Q: Which surface does this nanobody cover on its target, a JAB domain-containing protein from the TACK group?

Target: MKVSMGRMLLEAMLGLAREQHPHEVVLLLRGRTKGDTVRVEDFLVPPLAVGGSGFAEFPLHMLPIDFSIVGTAHSHPSGVLRPSVGDLNHFYGRIMILLAHPYTLTKAAAFNARGERLPIEVRD

Starting binder: QVQLQESGGGLVQAGGSLRLSCAASGNTVSNLPMGWYRQAPGKEREFVAGIFGGGTFYADSVKGRFTISRDNAKNTVYLQMNSLKPEDTAVYYCAAEDGILDETYWGQGTQVTVSS

Computed backbone of the complex, before any changes:
């Protein structure tokens, strides 16, 4: 399984994480699965993700059923580009994208529910 | 399908300002992520600024100096460039992303030259 997304969309996610630093940002990812590829087409900033709350405290169980949501993204102000056990226990959808300080393109990574890294193809 | 036309480039002295415009036309262009990239001679194209979902996003090198905006009635995106520096010299490209069609559309570019 691999992830595909546009360059400008990824830059927007990294920019939001940068604006919120050192607070965590949490995003819902919209898209579709085509074959072995999860294509991220859009993101949402959920109204419950207010500054000071981390990803592990985000109420995923309160989300409506929305088949266009393919996963989540959140930021790691620590700079660690690996999911914690808490992140994996809070996994939602097909993919999890981490955005780690200093929020450059090389500091974005995608993971499956088992914490295995997935390739991201960035379209430019 | 989507055509992008930049305008507003030119020669300006350091500390000066320019406003770039990107007019979008074609089948459908409303509410796409749109923005600006630039490419200096001998360098890779780099992201400058974007606008999507009511939000704006900037590369660190231009934050506080450049402002992106959108006039949906005219299908036009603007880049106001203030406090220009010689390192801002580049060809500036407008881009629009269509994630549903898996396509990125590019303009032909407009030259911005900042002299010291």
């Amino acid at each position: 399984m691999k992830v595909s997304m546009g360059r400008m969309l990824l830059e927007a996610m990294l920019g939001l994480a940068r604006e919120q630093h050192p607070h965590e940002v949490v995003l819902l990812l919209r898209g579709r699965t085509k074959g072995d590829t999860v294509r991220v087409e859009d993101f949402l900033v959920p109204p419950l993700a207010v500054g000071g709350s981390g990803f592990a405290e985000f109420p995923l169980h309160m989300l409506p059923i929305d088949f266009s949501i393919v996963g989540t993204a959140h930021s790691h102000p620590s700079g660690v580009l690996r999911p914690s056990v808490g992140d994996l226990n809070h996994f939602y959808g097909r993919i999890m994208i981490l955005l780690a300080h200093p929020y450059t393109l090389t500091k974005a990574a995608a993971f499956n529910a088992r914490g295995e890294r997935l390739p991201i193809e960035v379209r430019d | 399908q989507v055509q992008l036309q930049e305008s507003g480039g030119g020669l300006v002295q350091a500390g000066g300002s320019l406003r770039l415009s990107c007019a979008a036309s074609g089948n459908t262009v409303s509410n796409l992520p749109m923005g600006w990239y630039r490419q200096a001679p001998g360098k890779e194209r780099e992201f400058v600024a974007g606008i999507f979902g009511g939000g704006t996003f900037y590369a660190d090198s231009v934050k506080g100096r450049f402002t992106i905006s959108r006039d949906n009635a005219k299908n036009t995106v603007y880049l106001q460039m203030n406090s220009l520096k010689p390192e801002d010299t580049a060809v500036y490209y407008c881009a629009a992303e269509d994630g549903i069609l898996d396509e990125t559309y590019w303009g032909q570019g407009t030259q911005v030259t900042v002299s010291s």

A: It covers a helix running from about R7 to E19 of the target, nearby strand residues such as R39, and the chain's end at R123 and D124. All structures and effects here are computed predictions, with no laboratory measurement behind them. Each trial edits the best binder so far, the incumbent.

Q: What does Y58H/I100K/D102R do? Y58 in CDR2 grazes target R18. In CDR3, I100 makes a backbone hydrogen bond to target R39, and D102 forms salt bridges with R39 and R123.

A: The trio is expected to reduce affinity, and no reliable pose emerges. Placing positive charges near two target arginines is a plausible cause, though no edit is isolated.

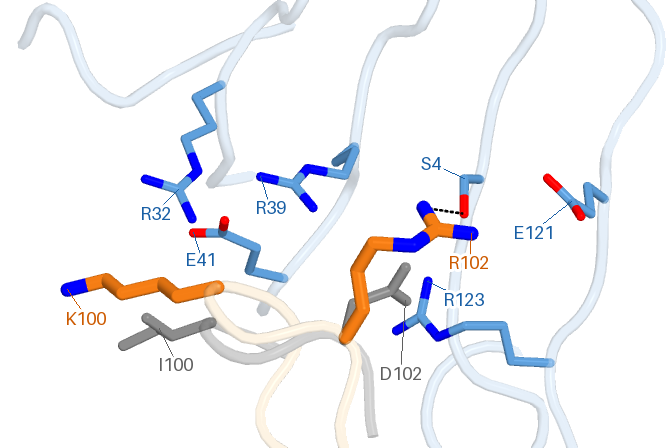
D102R and I100K near target R39, E41 and R123, with old side chains gray, new ones orange and target residues blue. In every panel, a dashed line is a polar contact in that particular model; the text counts only contacts that most of the models share.

Q: And F52S/E97Q/D102S? F52 in CDR2 rests on target L9, E97 in CDR3 hydrogen-bonds to the backbone of target R7, M8 and L9, and D102 has its salt bridges.

A: A large reduction in affinity is expected, with the binder's placement uncertain. Giving up a ring and two negative charges may weaken too many contacts together.

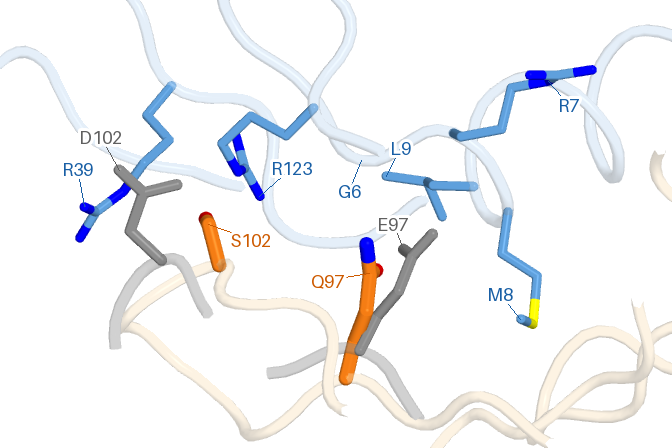
E97Q and D102S, overlaid on the earlier pose, near target G6 to L9, R39 and R123.

Q: What about F52H alone, changing the ring that meets target L9?

A: This is expected to enhance affinity, and it becomes the incumbent. H52 hydrogen-bonds to target D42 and lies against F43, so histidine may suit a spot with both polar and nonpolar partners. Packing shifts elsewhere too: binder P33 gains target M8 and L9, while binder F57 trades target L16 for E11.

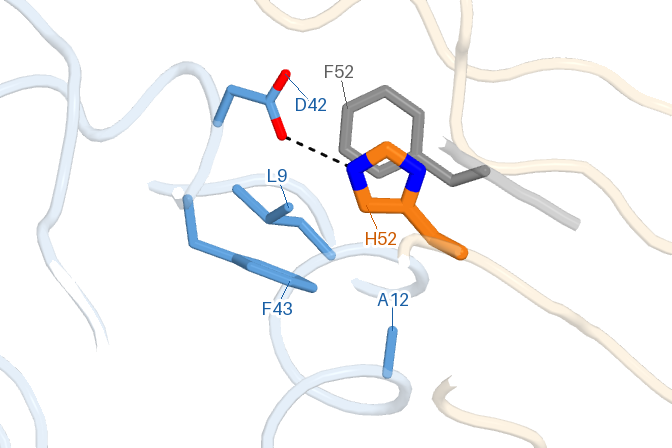
F52H among target L9, A12, D42 and F43.

Q: How does G54K/F57L/G99F fare? In CDR2, G54 skims target L16 and E19, and F57 covers target M8, E11 and A12. G99 in CDR3 brushes target R39, E41 and R123.

A: Expected affinity falls sharply, and there is no convincing pose. Bulk at either glycine or loss of the ring could be responsible.

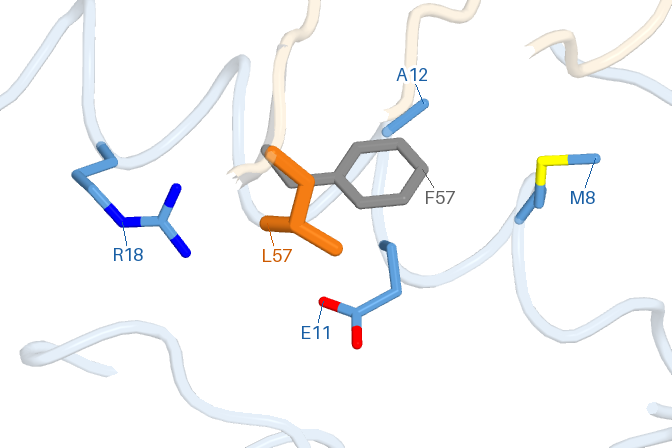
F57L, overlaid on the earlier pose, with target M8, E11, A12 and R18.

Q: What happens with I100P? I100 has its backbone bond to target R39 and now leans on E41.

A: Predicted affinity is about unchanged, so the incumbent stays. Proline keeps both contacts, suggesting that isoleucine's side chain is dispensable here.

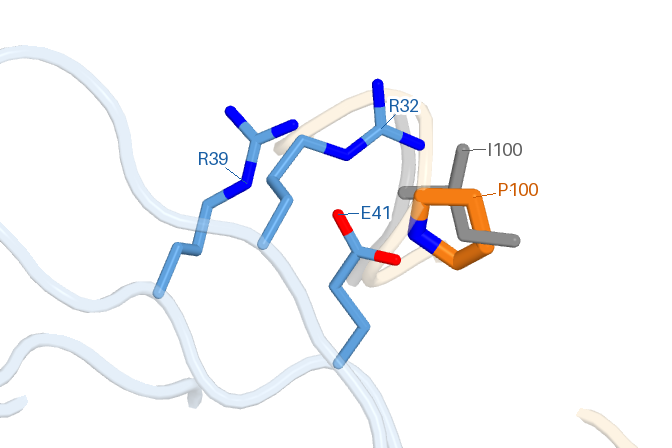
I100P beside target R32, R39 and E41.

Q: And G99I, at the glycine lying lightly against target R39, E41 and R123?

A: That edit is expected to reduce affinity greatly, leaving no dependable pose. The loop probably needs glycine's small size, or backbone angles that a branched residue adopts poorly.

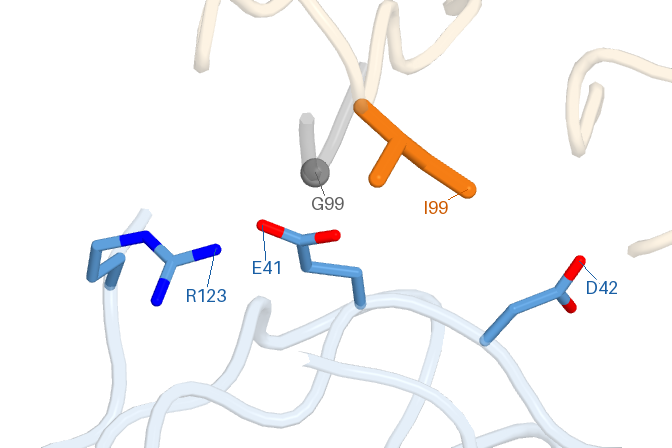
G99I near target E41, D42 and R123.

Q: What of G54D/G55N/E97Q? The two CDR2 glycines just reach the target helix around L16, while E97 holds the target backbone from R7 to L9.

A: Much lower affinity is predicted. Without a trustworthy pose, contacts cannot say which edit is responsible.

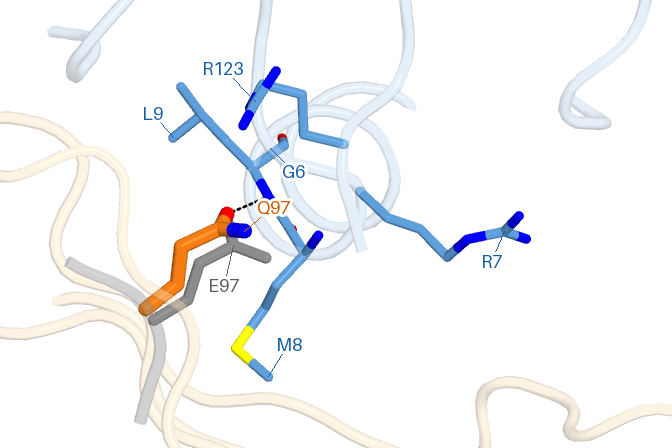
E97Q with target G6 to L9 and R123.

Q: How about H52F/G55I/E97Q? H52 contacts target D42 and F43, G55 grazes target A12 and L16, and E97 has those same backbone bonds.

A: Together they are expected to enhance affinity, and all three carry forward. F52 sits against target L9, A12 and F43, and I55 against G15 and L16. Q97 bonds to the backbone of target R7, M8 and R123, and binder Y37 gains a hydrogen bond to target D124. Added nonpolar cover on the helix may explain the gain, but no edit earns the credit alone.

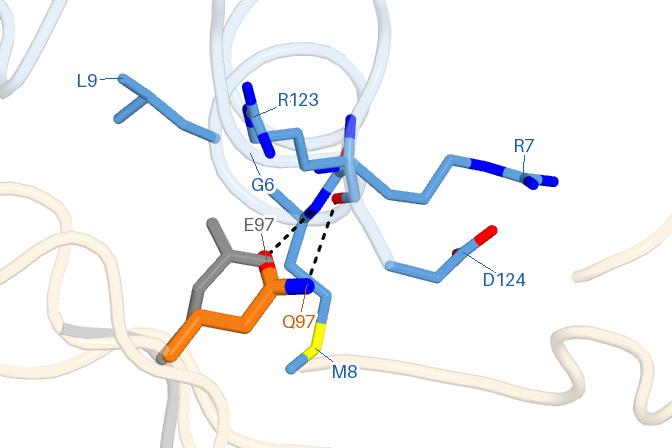
E97Q with target G6 to L9, R123 and D124.

Q: What follows from F57N/G99R/I100K? F57 lies on target M8, E11 and A12, and both G99 and I100 now make backbone bonds to target R39.

A: Affinity is expected to drop steeply, and the pose is unresolved. The lost ring, the lost glycine and positive charge near target R39 are all candidate causes.

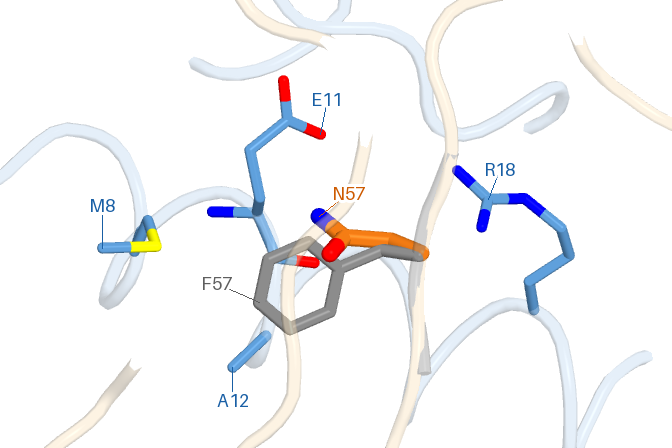
F57N, overlaid on the earlier pose, near target M8, E11, A12 and R18.

Q: And F52H/F57L/D102S? F52 touches target L9, A12 and F43, F57 the helix, and D102 target R39.

A: This set is expected to reduce affinity severely, with no clear placement. Since F52H helped earlier, suspicion falls on the other two edits, though histidine may behave differently alongside binder I55.

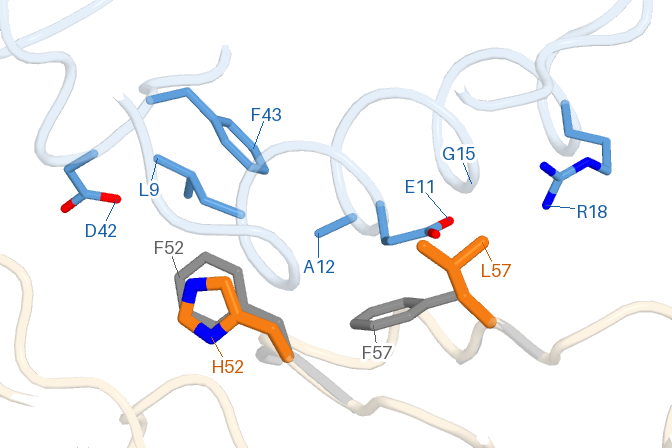
F52H and F57L, overlaid on the earlier pose, with target L9, E11, A12, D42 and F43.

Q: What does I100P do in this incumbent, where I100 makes its backbone bond to target R39?

A: Here it is expected to reduce affinity. P100 rests on target E41, but both it and binder G99 lose their backbone bonds to R39. A regained salt bridge from binder D102 to that arginine apparently fails to compensate. Proline's effect seems to depend on the surrounding sequence.

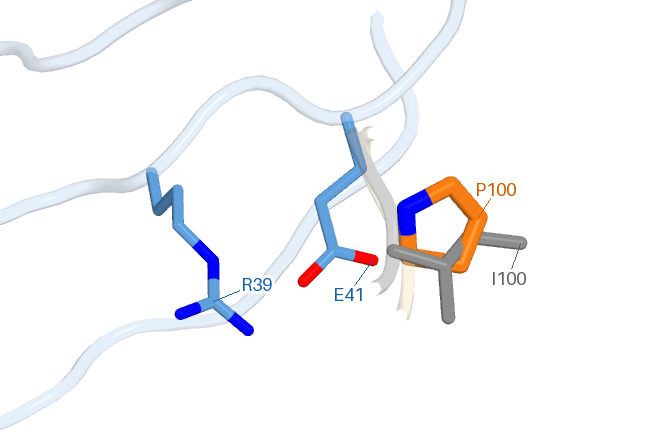
I100P beside target R39 and E41.

Q: How does G54E/F57Y/L101V turn out? G54 hardly reaches target E19, F57 covers target M8, E11 and A12, and L101 in CDR3 brushes target R39.

A: Reduced affinity is expected. E54 finds no steady partner, V101 stays marginal, and Y57 shifts to target E11, A12 and G15. Binder Y37 switches from target D124 to E11, and binder K63 gains a salt bridge to target E19. These mixed changes offer no single explanation.

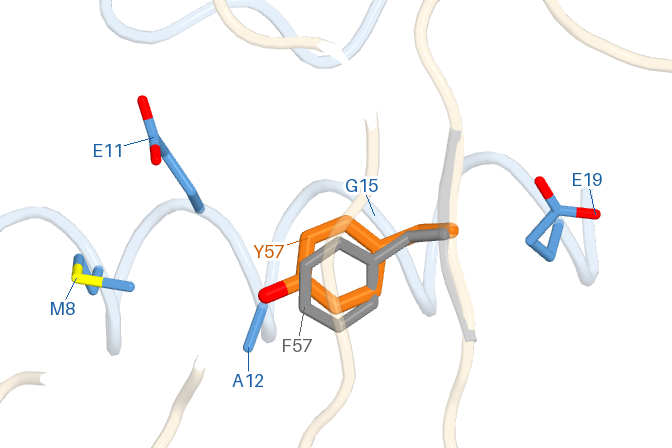
F57Y, with the old binder overlaid on the new pose, near target M8, E11, A12, G15 and E19.

Q: What about I55L/F57L/I100S? I55 meets target G15 and L16, F57 the same helix, and I100 target R39.

A: The prediction is a large loss of affinity, without a settled pose. Leucine keeps both helix contacts nonpolar, so shape may matter, although I100S could also contribute.

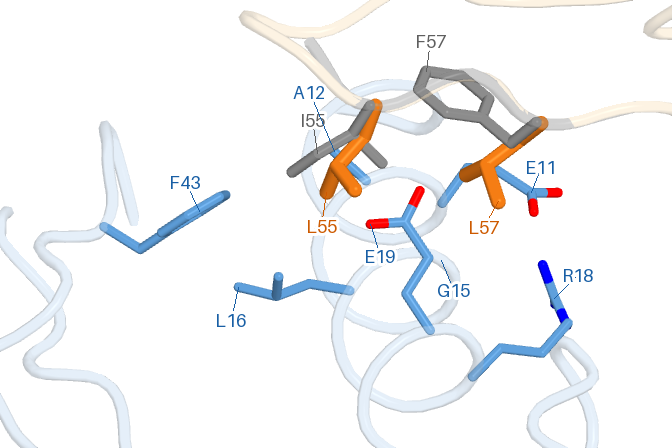
I55L and F57L, overlaid on the earlier pose, with target E11, A12, G15, L16 and F43.

Q: And P33F, where CDR1 touches target M8?

A: It is expected to reduce affinity markedly. No reliable pose remains, perhaps because the ring is too bulky for the space beside M8.

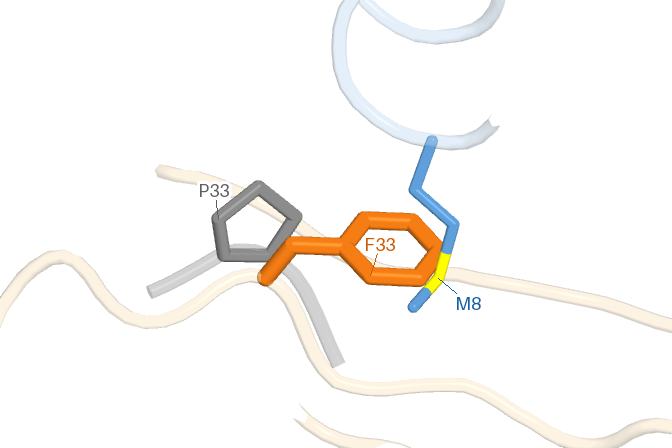
P33F, overlaid on the earlier pose, next to target M8.

Q: What if F57R replaces the ring over target M8, E11 and A12?

A: Predicted affinity falls a long way. R57 does form a salt bridge with target E11 and bonds to the backbone of target E11 and Y103. However, it leaves M8 and approaches target R18, a like charge. Repulsion and lost nonpolar packing probably outweigh the new polar bonds.

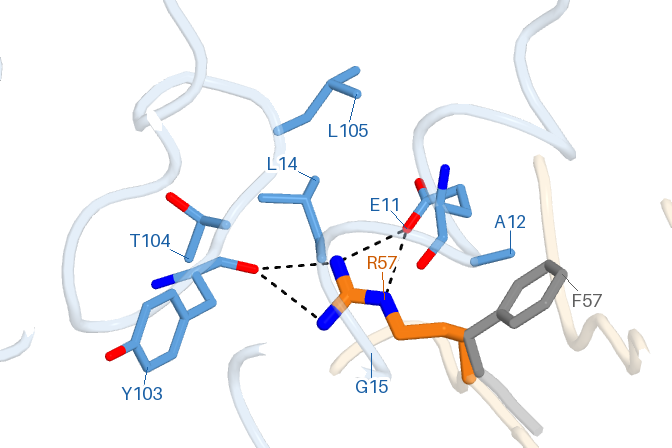
F57R among target E11, A12, L14, G15 and Y103.

Q: How does I55N do, at the contact with target G15 and L16?

A: A strong reduction in affinity is expected, and the pose becomes uncertain. Asparagine is similar in size but polar, which suggests that this patch favors a hydrophobic partner.

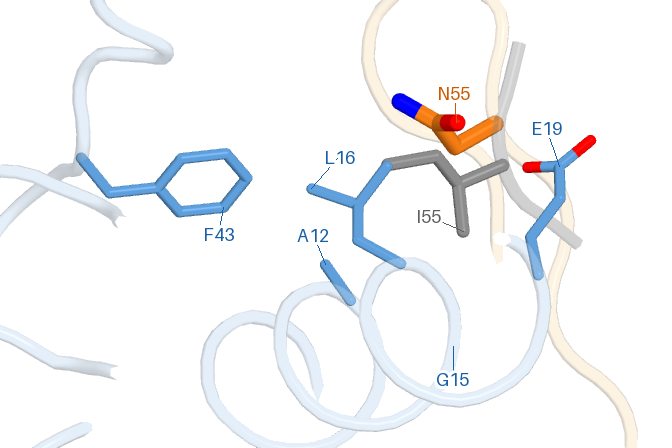
I55N, overlaid on the earlier pose, near target A12, G15, L16, E19 and F43.

Q: And P33I/Q97E/I100P? P33 touches target M8, Q97 bonds to the backbone of target R7, M8 and R123, and I100 bonds to target R39.

A: The combination is expected to enhance affinity and becomes the incumbent. I33 reaches both target M8 and L9, E97 again bonds to the backbone from R7 to L9, and P100 keeps the bond to R39. A carboxylate suits the exposed backbone NH groups at the start of a helix, which may help, but the three contributions cannot be separated.

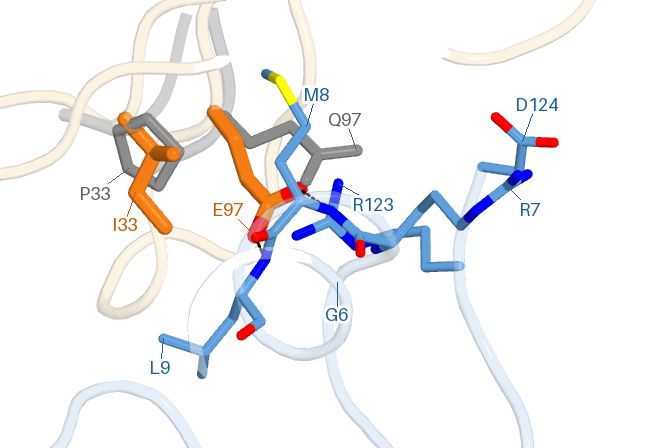
Q97E and P33I with target G6 to L9, R123 and D124.

Q: Which design is best overall?

A: That one, which differs from the start by P33I/G55I/I100P. It has a confidently modelled interface and far higher expected affinity than the starting binder.

Final binder: QVQLQESGGGLVQAGGSLRLSCAASGNTVSNLIMGWYRQAPGKEREFVAGIFGGITFYADSVKGRFTISRDNAKNTVYLQMNSLKPEDTAVYYCAAEDGPLDETYWGQGTQVTVSS

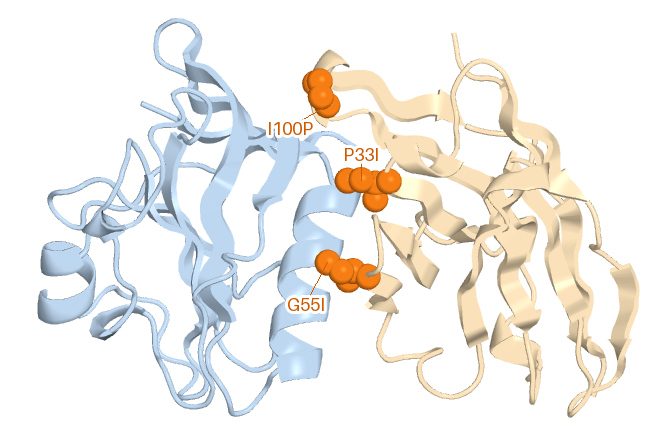
The final complex, with the target pale blue, the binder pale orange and the side chains from P33I/G55I/I100P as orange spheres.

Q: So what does this target want from a binder?

A: The predictions favor nonpolar cover along the helix and neighboring F43: binder I33 on target M8 and L9, I55 on target L16 and F43, and F57 on target E11 and A12, supported by framework Y37 and F47. Binder position 52 takes a ring, phenylalanine or histidine according to context.

In CDR3, they favor E97 at the start of the helix, with glutamine workable in one setting, glycine at 99, and acidic D102 against target R39 and R123. Isoleucine or proline serves at 100 when the backbone bond to target R39 survives.

They disfavor phenylalanine at binder position 33, asparagine at 55, larger residues at 99, and new positive charge near the target's arginines. Every variant that replaces binder F57 also has lower predicted affinity, though only F57R tests that position alone.